Designing a minibinder against a Streptomyces acyl carrier protein

Target sequence: MPEQEILDRLAELIREQTEFTGAITADTAFRRDLDMDSLSTVELISATERVFDVLIPYEELDDFGSVGELAGYVAKLRTG

Starting design: SEAERENRQLLRRYRALLEEARDQEPDPEVRAYIEREIDSAMERLEDRARSMSPEEFERRLKRVVYLVLRNADRLAARLERRRRRQ

Computed backbone of the complex, before any changes:
Amino acid sequence: MPEQEILDRLAELIREQTEFTGAITADTAFRRDLDMDSLSTVELISATERVFDVLIPYEELDDFGSVGELAGYVAKLRTG
Amino acid sequence: SEAERENRQLLRRYRALLEEARDQEPDPEVRAYIEREIDSAMERLEDRARSMSPEEFERRLKRVVYLVLRNADRLAARLERRRRRQ
Repeated sequence: MPEQEILDRLAELIREQTEFTGAITADTAFRRDLDMDSLSTVELISATERVFDVLIPYEELDDFGSVGELAGYVAKLRTG
Repeated sequence: SEAERENRQLLRRYRALLEEARDQEPDPEVRAYIEREIDSAMERLEDRARSMSPEEFERRLKRVVYLVLRNADRLAARLERRRRRQ
């Protein structure tokens, strides 16, 4: 799955969760631009695991600063 | 219920970890970050204590606490770098 397709799907998940209506790009920051707290971030990661059928390990819950960083990580998990 | 009781006990234990981290943090900006997460994320998670199994609730608690502590560490490091540049 291309990274752009992953990013587009993440954008849909974010809009469902946060009611954010602005543009969501690879550079969109979770805290700065979306004002997400840690629970919202964990919930997005959980939804991401379900949608993409991946497991994001506990210790890999680093501060993904942007939507693009999460998309890149998911793309890496899916290619092994 | 028994599940709700267990979830509230888990919440109290994990909330205490964040409170201790807040209280030991010397930088007021980092302390304020941790306090905001206690006041938002942990309180919102408490509202779910009745509706989740203990397994799922603890998994969420662990992830939230881990992320808050990691973000606090990253913020502290960023602020230390700014001070050294000034």

All structures and effects on binding described here were computed, and none was measured.

1. The call for R70A/R74K was that predicted binding went up. On the binder's third helix, R70 had formed a salt bridge with target D62, which R74 only grazed. A70 still packed against that aspartate, while K74 took over the bridge and added a hydrogen bond to its backbone. The acid may have been better served from position 74, although the two mutations were not tested separately. Both entered the baseline, the best design so far.

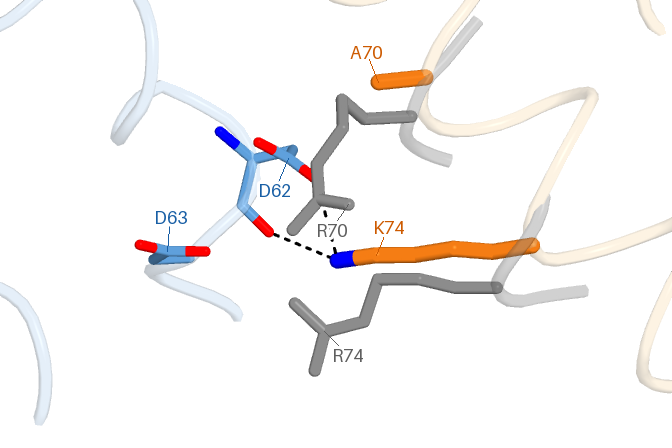
R70A/R74K beside target D62 and D63, with old side chains in gray, new ones in orange and target residues in blue. Only one of the repeated predictions is pictured each time, with dashes for its possible hydrogen bonds; the description keeps to bonds found in a majority of the models.

2. The L67K variant was expected to bind far more weakly than the baseline. L67, on helix 3, had nestled against target S38, T41, L61 and D62, and with lysine there no reliable complex emerged. Despite the nearby acid, this site probably needed a nonpolar side chain, since burying a charge means stripping away its water. The leucine stayed.

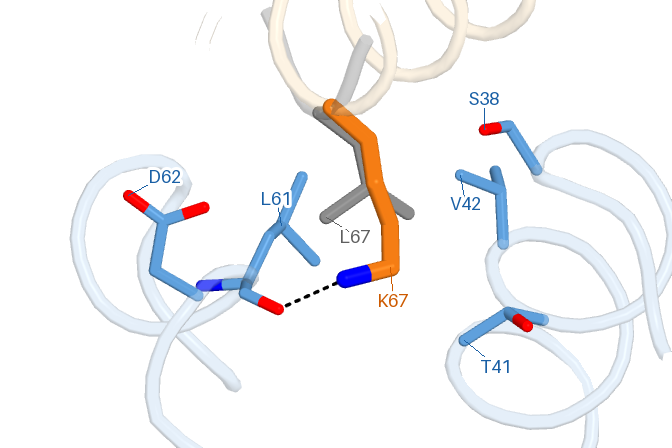
L67K with target S38, T41, V42, L61 and D62.

3. Under R44H/R48A, the modelled affinity fell steeply. On helix 2, R44 had bridged target D37 and E43, hydrogen-bonded to target S40 and packed against target L39, while R48 also paired with E43. H44 kept only the L39 contact, and A48 made no lasting contact. Removing two positive charges from an acidic patch was the likely cost, and the pair was dropped.

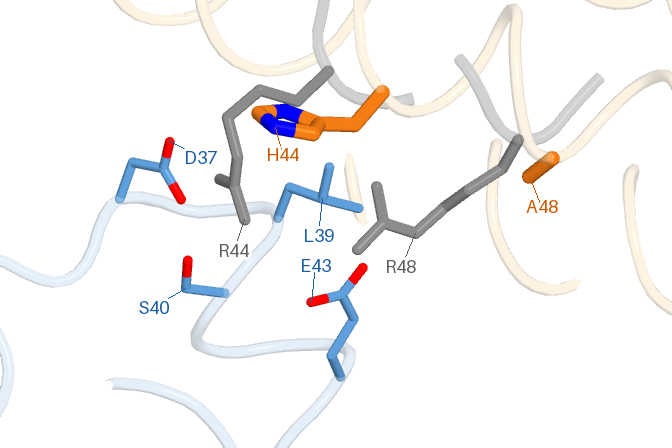
R44H/R48A with target D37, L39, S40 and E43.

4. For binding to the target, L67K/A70L was computed to be highly unfavorable. Binder A70 had rested on target D62, next to the patch covered by L67, but the variant could not be placed with confidence. L67K had done the same alone, so the discarded pair revealed little about leucine at 70.

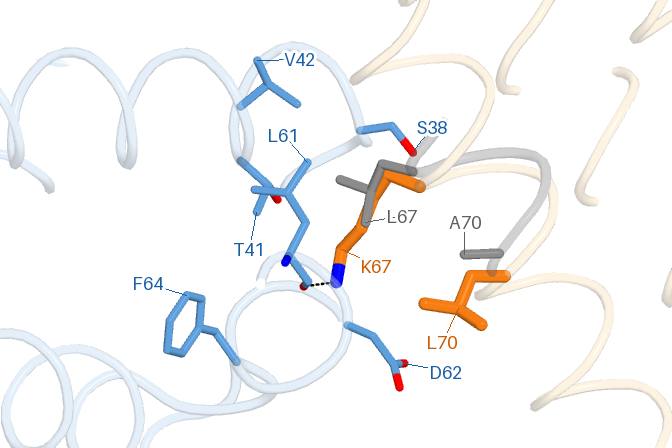
L67K/A70L with target S38, T41, L61 and D62.

5. With R44Y, predicted binding worsened greatly, and the binder had no dependable pose. Tyrosine can pack and donate a hydrogen bond, but it cannot form arginine's salt bridges to target D37 and E43. This single mutation suggested that R44 mattered in its own right, and the arginine was retained.

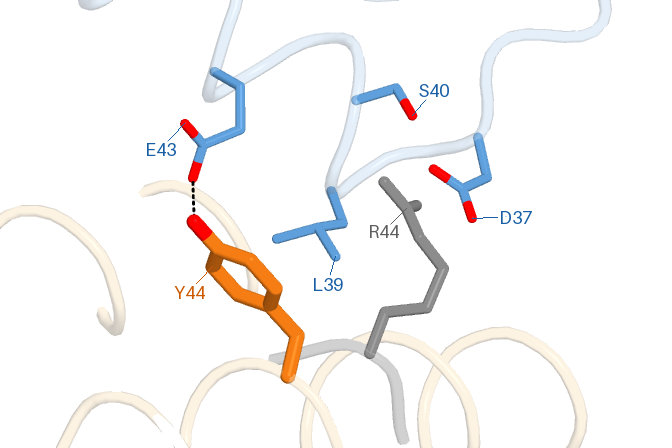
R44Y with target D37, L39, S40 and E43.

6. Adding E37D/R63F was predicted to make binding much weaker. On helix 2, the shorter aspartate lost E37's hydrogen bond to the backbone of target S38 and lay near target D37 and D63, though it gained a bridge to target R31. On helix 3, F63 kept the packing on target V42 and L61 and added Y58, but gave up R63's bridge to target E49 and bond to the I56 backbone. Either mutation could have been responsible, and neither was kept.

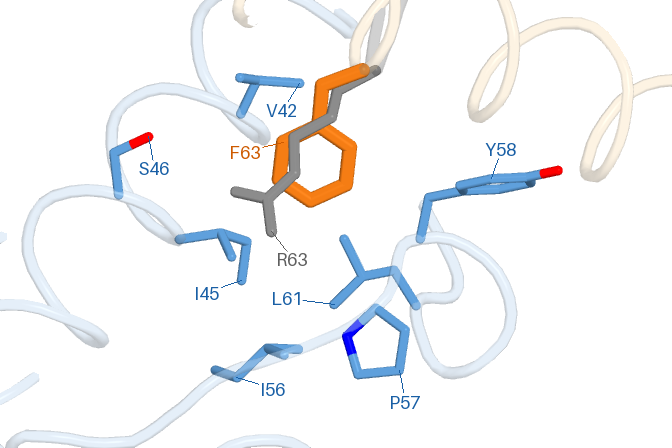
R63F with target V42, I56, Y58 and L61.

7. The forecast for E37M/Y66F was a sharp drop in binding. No trustworthy pose was found. Methionine could not reproduce E37's hydrogen bonds to target S38, while phenylalanine removed the hydroxyl from Y66, a helix 3 residue lying against target Y58, E59 and L61. The lost bonds to S38 offered a plausible cause, though the effects were not separated. The baseline stood.

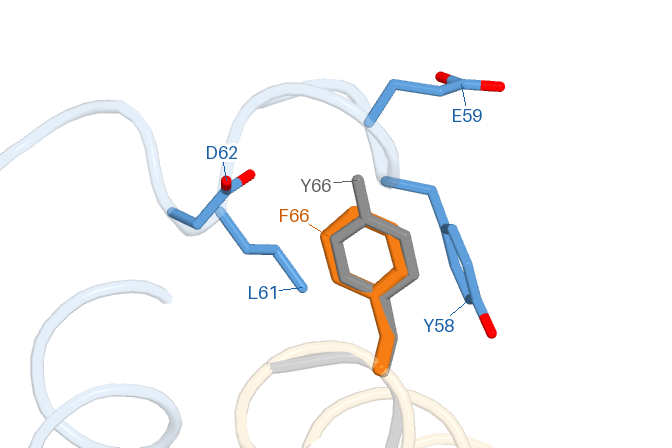
Y66F, overlaid on the baseline pose, with target Y58, E59, L61 and D62.

8. The A41G/R63A variant was expected to bind about as well as the baseline. On helix 2, glycine lost A41's backbone hydrogen bond to target D37 and most of its contact with L39. A63 touched only target V42, while binder Y66 gained contact with target D62. Unless the changes offset each other, R63's salt bridge to target E49 contributed little. The variant was not adopted.

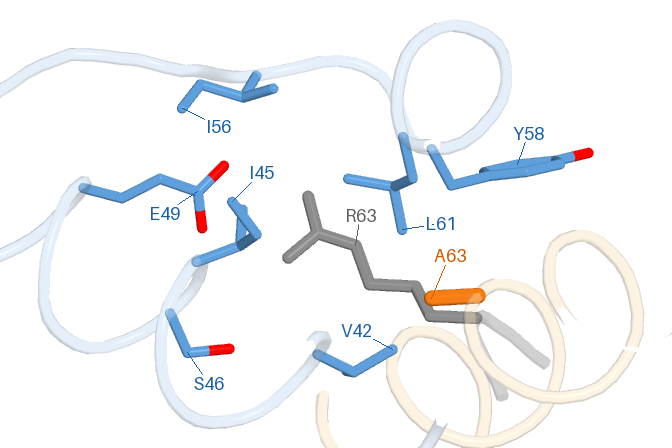
R63A with target V42, E49, I56 and L61.

9. Under R63I/Y66K, computed affinity moved downward. I63 packed against target V42 and Y58, whereas K66 kept target Y58 but lost E59 and L61. Since the previous step had tolerated losing R63, the missing aromatic ring at 66 was the likelier cause. Both mutations were set aside.

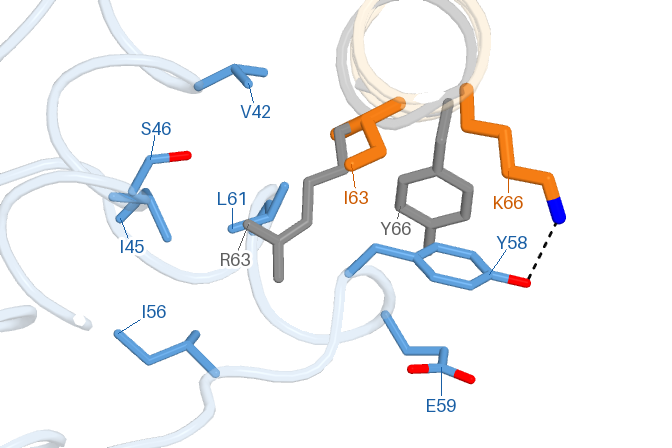
R63I/Y66K with target V42, Y58, E59 and L61.

10. Y66L/L67D was predicted to be strongly unfavorable, and it yielded no credible complex. Aspartate replaced a nonpolar side chain with a negative charge where L67 had met target L61 and the acidic D62. Leucine at 66 also removed the ring, so the blame could not be divided. The baseline was unchanged.

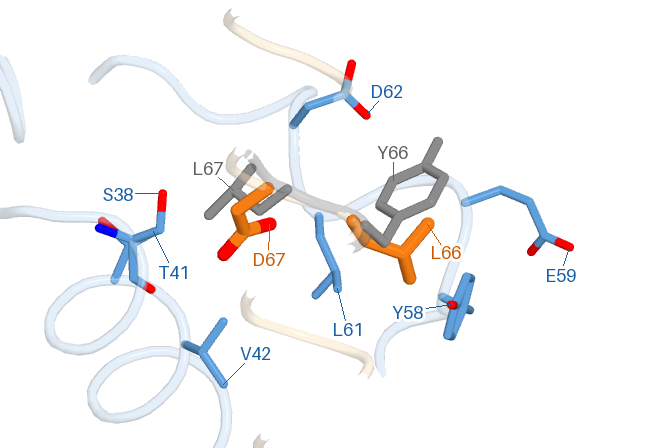
Y66L/L67D, overlaid on the baseline pose, with target S38, T41, Y58, E59, L61 and D62.

11. In the case of R44F, modelled binding worsened markedly. Phenylalanine packed against target L39 and E43 but made none of arginine's polar contacts, and binder A41 and L45 lost their hold on L39. The ring apparently disturbed its neighbors as well as leaving the acids without this partner. R44 remained.

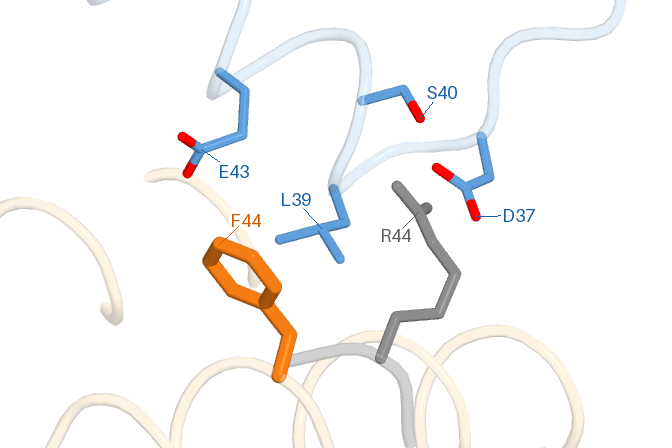
R44F with target D37, L39, S40 and E43.

12. Adding R44S/Y66M was expected to weaken binding. Binder S44 scarcely reached target L39, and M66 kept only target Y58. The pair was rejected, yet its loss was smaller than with the rings at 44. Perhaps a small residue merely forfeited arginine's contacts, whereas a rigid ring also fitted poorly.

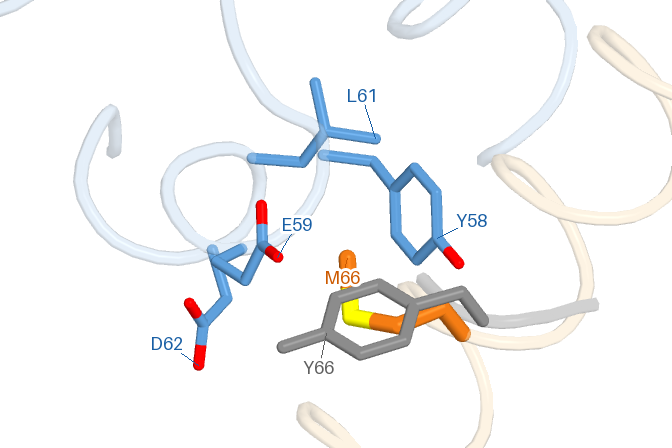
Y66M with target Y58, E59, L61 and D62.

13. The call for Y33F/S40D was that predicted binding went down. On helix 2, Y33 had only brushed target S38, and F33 packed against target R31. Binder S40 had hydrogen-bonded to target D37, so aspartate replaced that bond with two facing negative charges. This repulsion probably outweighed any gain at 33, though neither mutation was tested alone. Neither was carried forward.

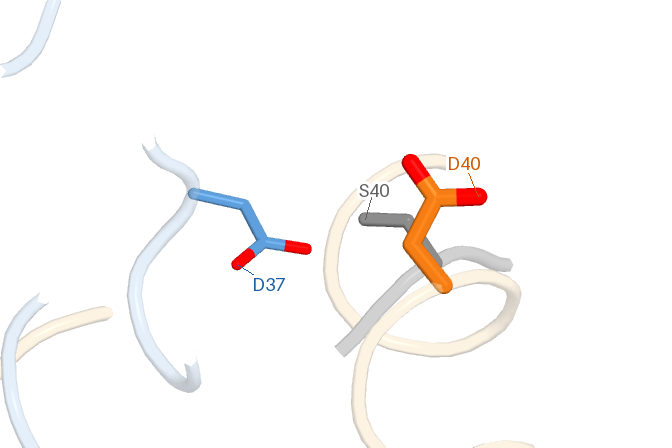
Binder mutation S40D beside target D37.

14. The Y66L variant was computed to bind more weakly than the baseline. Like lysine and methionine before it, leucine reached target Y58 but not E59 or L61. This isolated mutation suggested that the breadth of the tyrosine ring mattered more than hydrophobicity alone. Y66 was kept.

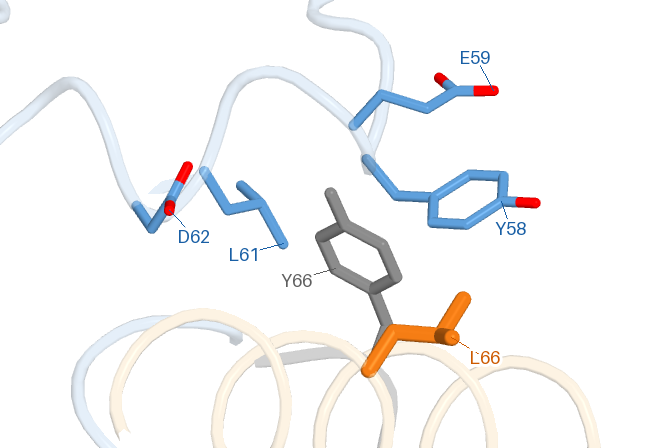
Y66L with target Y58, E59, L61 and D62.

15. Under E37Q, predicted affinity dropped a long way. Glutamine preserved both hydrogen bonds to target S38 and removed a like-charge pairing with target D37, but lost the packing against both residues. These contacts did not fully explain so large a loss. A carboxylate may have accepted the bonds more strongly than an amide, and the glutamate stayed.

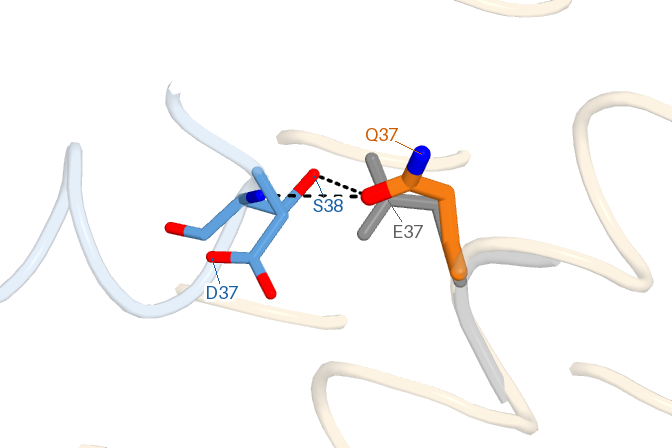
Binder mutation E37Q with target D37 and S38.

16. For K62I/R63S, the computed effect on binding was favorable. On helix 3, I62 still packed against target Y58, though without K62's backbone hydrogen bond. S63 touched only target V42, and binder E37 gained a bridge to target R31. Isoleucine may have suited the aromatic ring while the small serine let the helix settle, but neither could be credited alone. Both joined the baseline.

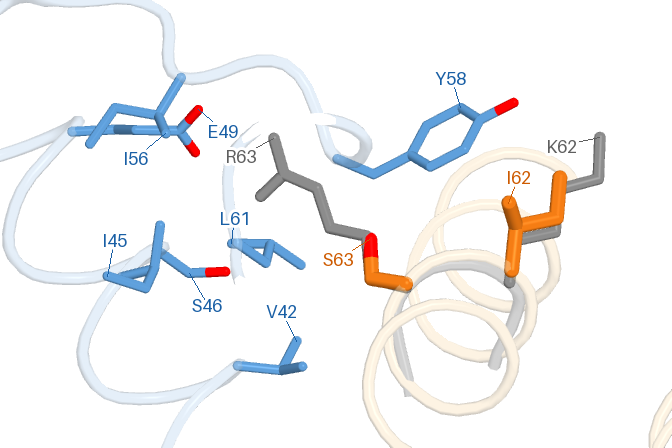
K62I/R63S with target V42, E49, I56, Y58 and L61.

17. With E37D/Y66K, expected binding worsened severely. The aspartate kept one hydrogen bond to target S38 but lost the backbone bond and the R31 bridge. Y66 had by now packed against target Y58, E59 and D62 and hydrogen-bonded to the latter two, whereas K66 hardly reached E59. Both helices seemed to lose an anchor, and the pair was discarded.

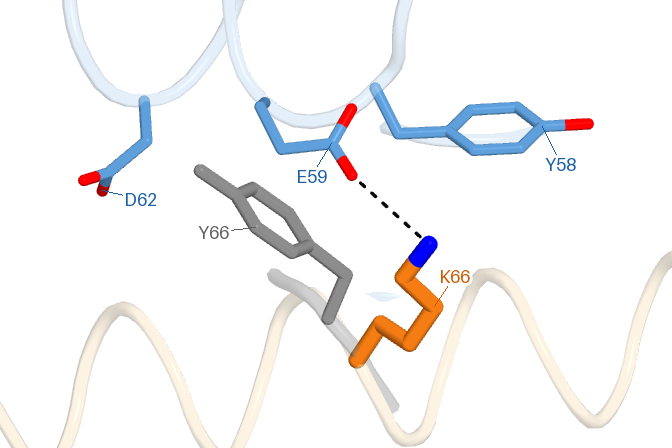
Y66K with target Y58, E59 and D62.

18. Adding V64F was predicted to make binding tighter. On helix 3, valine had touched target L39 and V42, and phenylalanine covered S38 and L39 instead. Binder E37 also regained its packing on target S38, and R60 packed against target E43. The larger side chain probably filled the space beside L39 more completely, and it was kept.

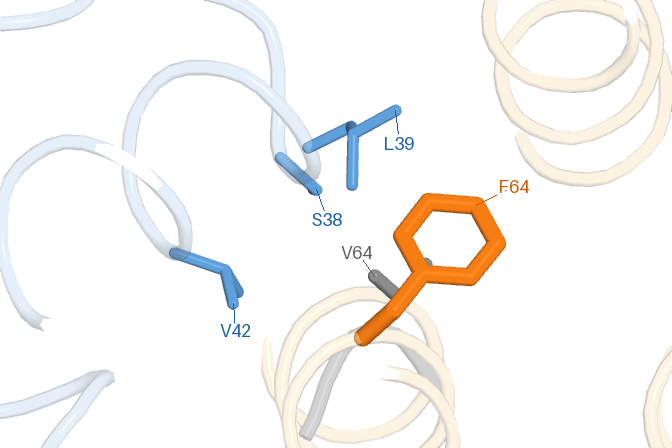
V64F with target S38, L39 and V42.

The best design carried K62I/R63S/V64F/R70A/R74K. It had a confidently modelled interface and was predicted to bind far better than the starting design.

Final sequence: SEAERENRQLLRRYRALLEEARDQEPDPEVRAYIEREIDSAMERLEDRARSMSPEEFERRLISFVYLVLANADKLAARLERRRRRQ

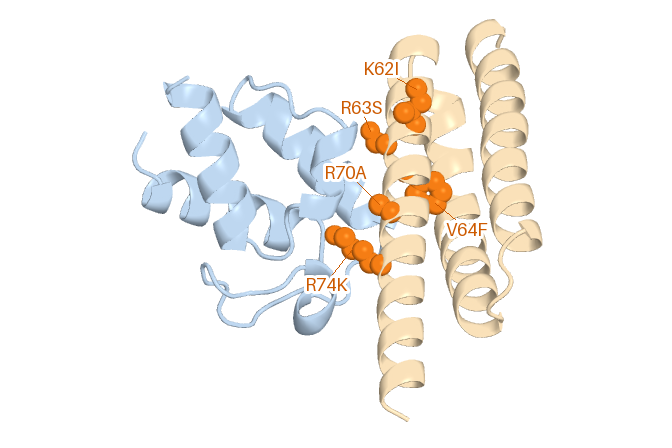
The whole final complex, with the target in pale blue, the binder in pale orange and side chains that differ from the start as orange spheres.

For this target, the predictions favored a nonpolar center ringed by specific polar contacts. Binder F64 and L67 covered target S38, L39, T41, V42 and L61, while the broad ring of Y66 spanned target Y58, E59 and D62. Around them, the favored residues were glutamate at 37 for target S38 and R31, and arginine at 44 for target D37 and S40. With support only from paired mutations, the predictions also favored serine at 40, arginine at 48 for target E43, isoleucine at 62 with a small residue at 63, and alanine at 70 with lysine at 74 for target D62. They argued against a charge at 67, a ring at 44, a nonaromatic residue at 66, an acid at 40, and any shortening or neutralizing of the glutamate at 37.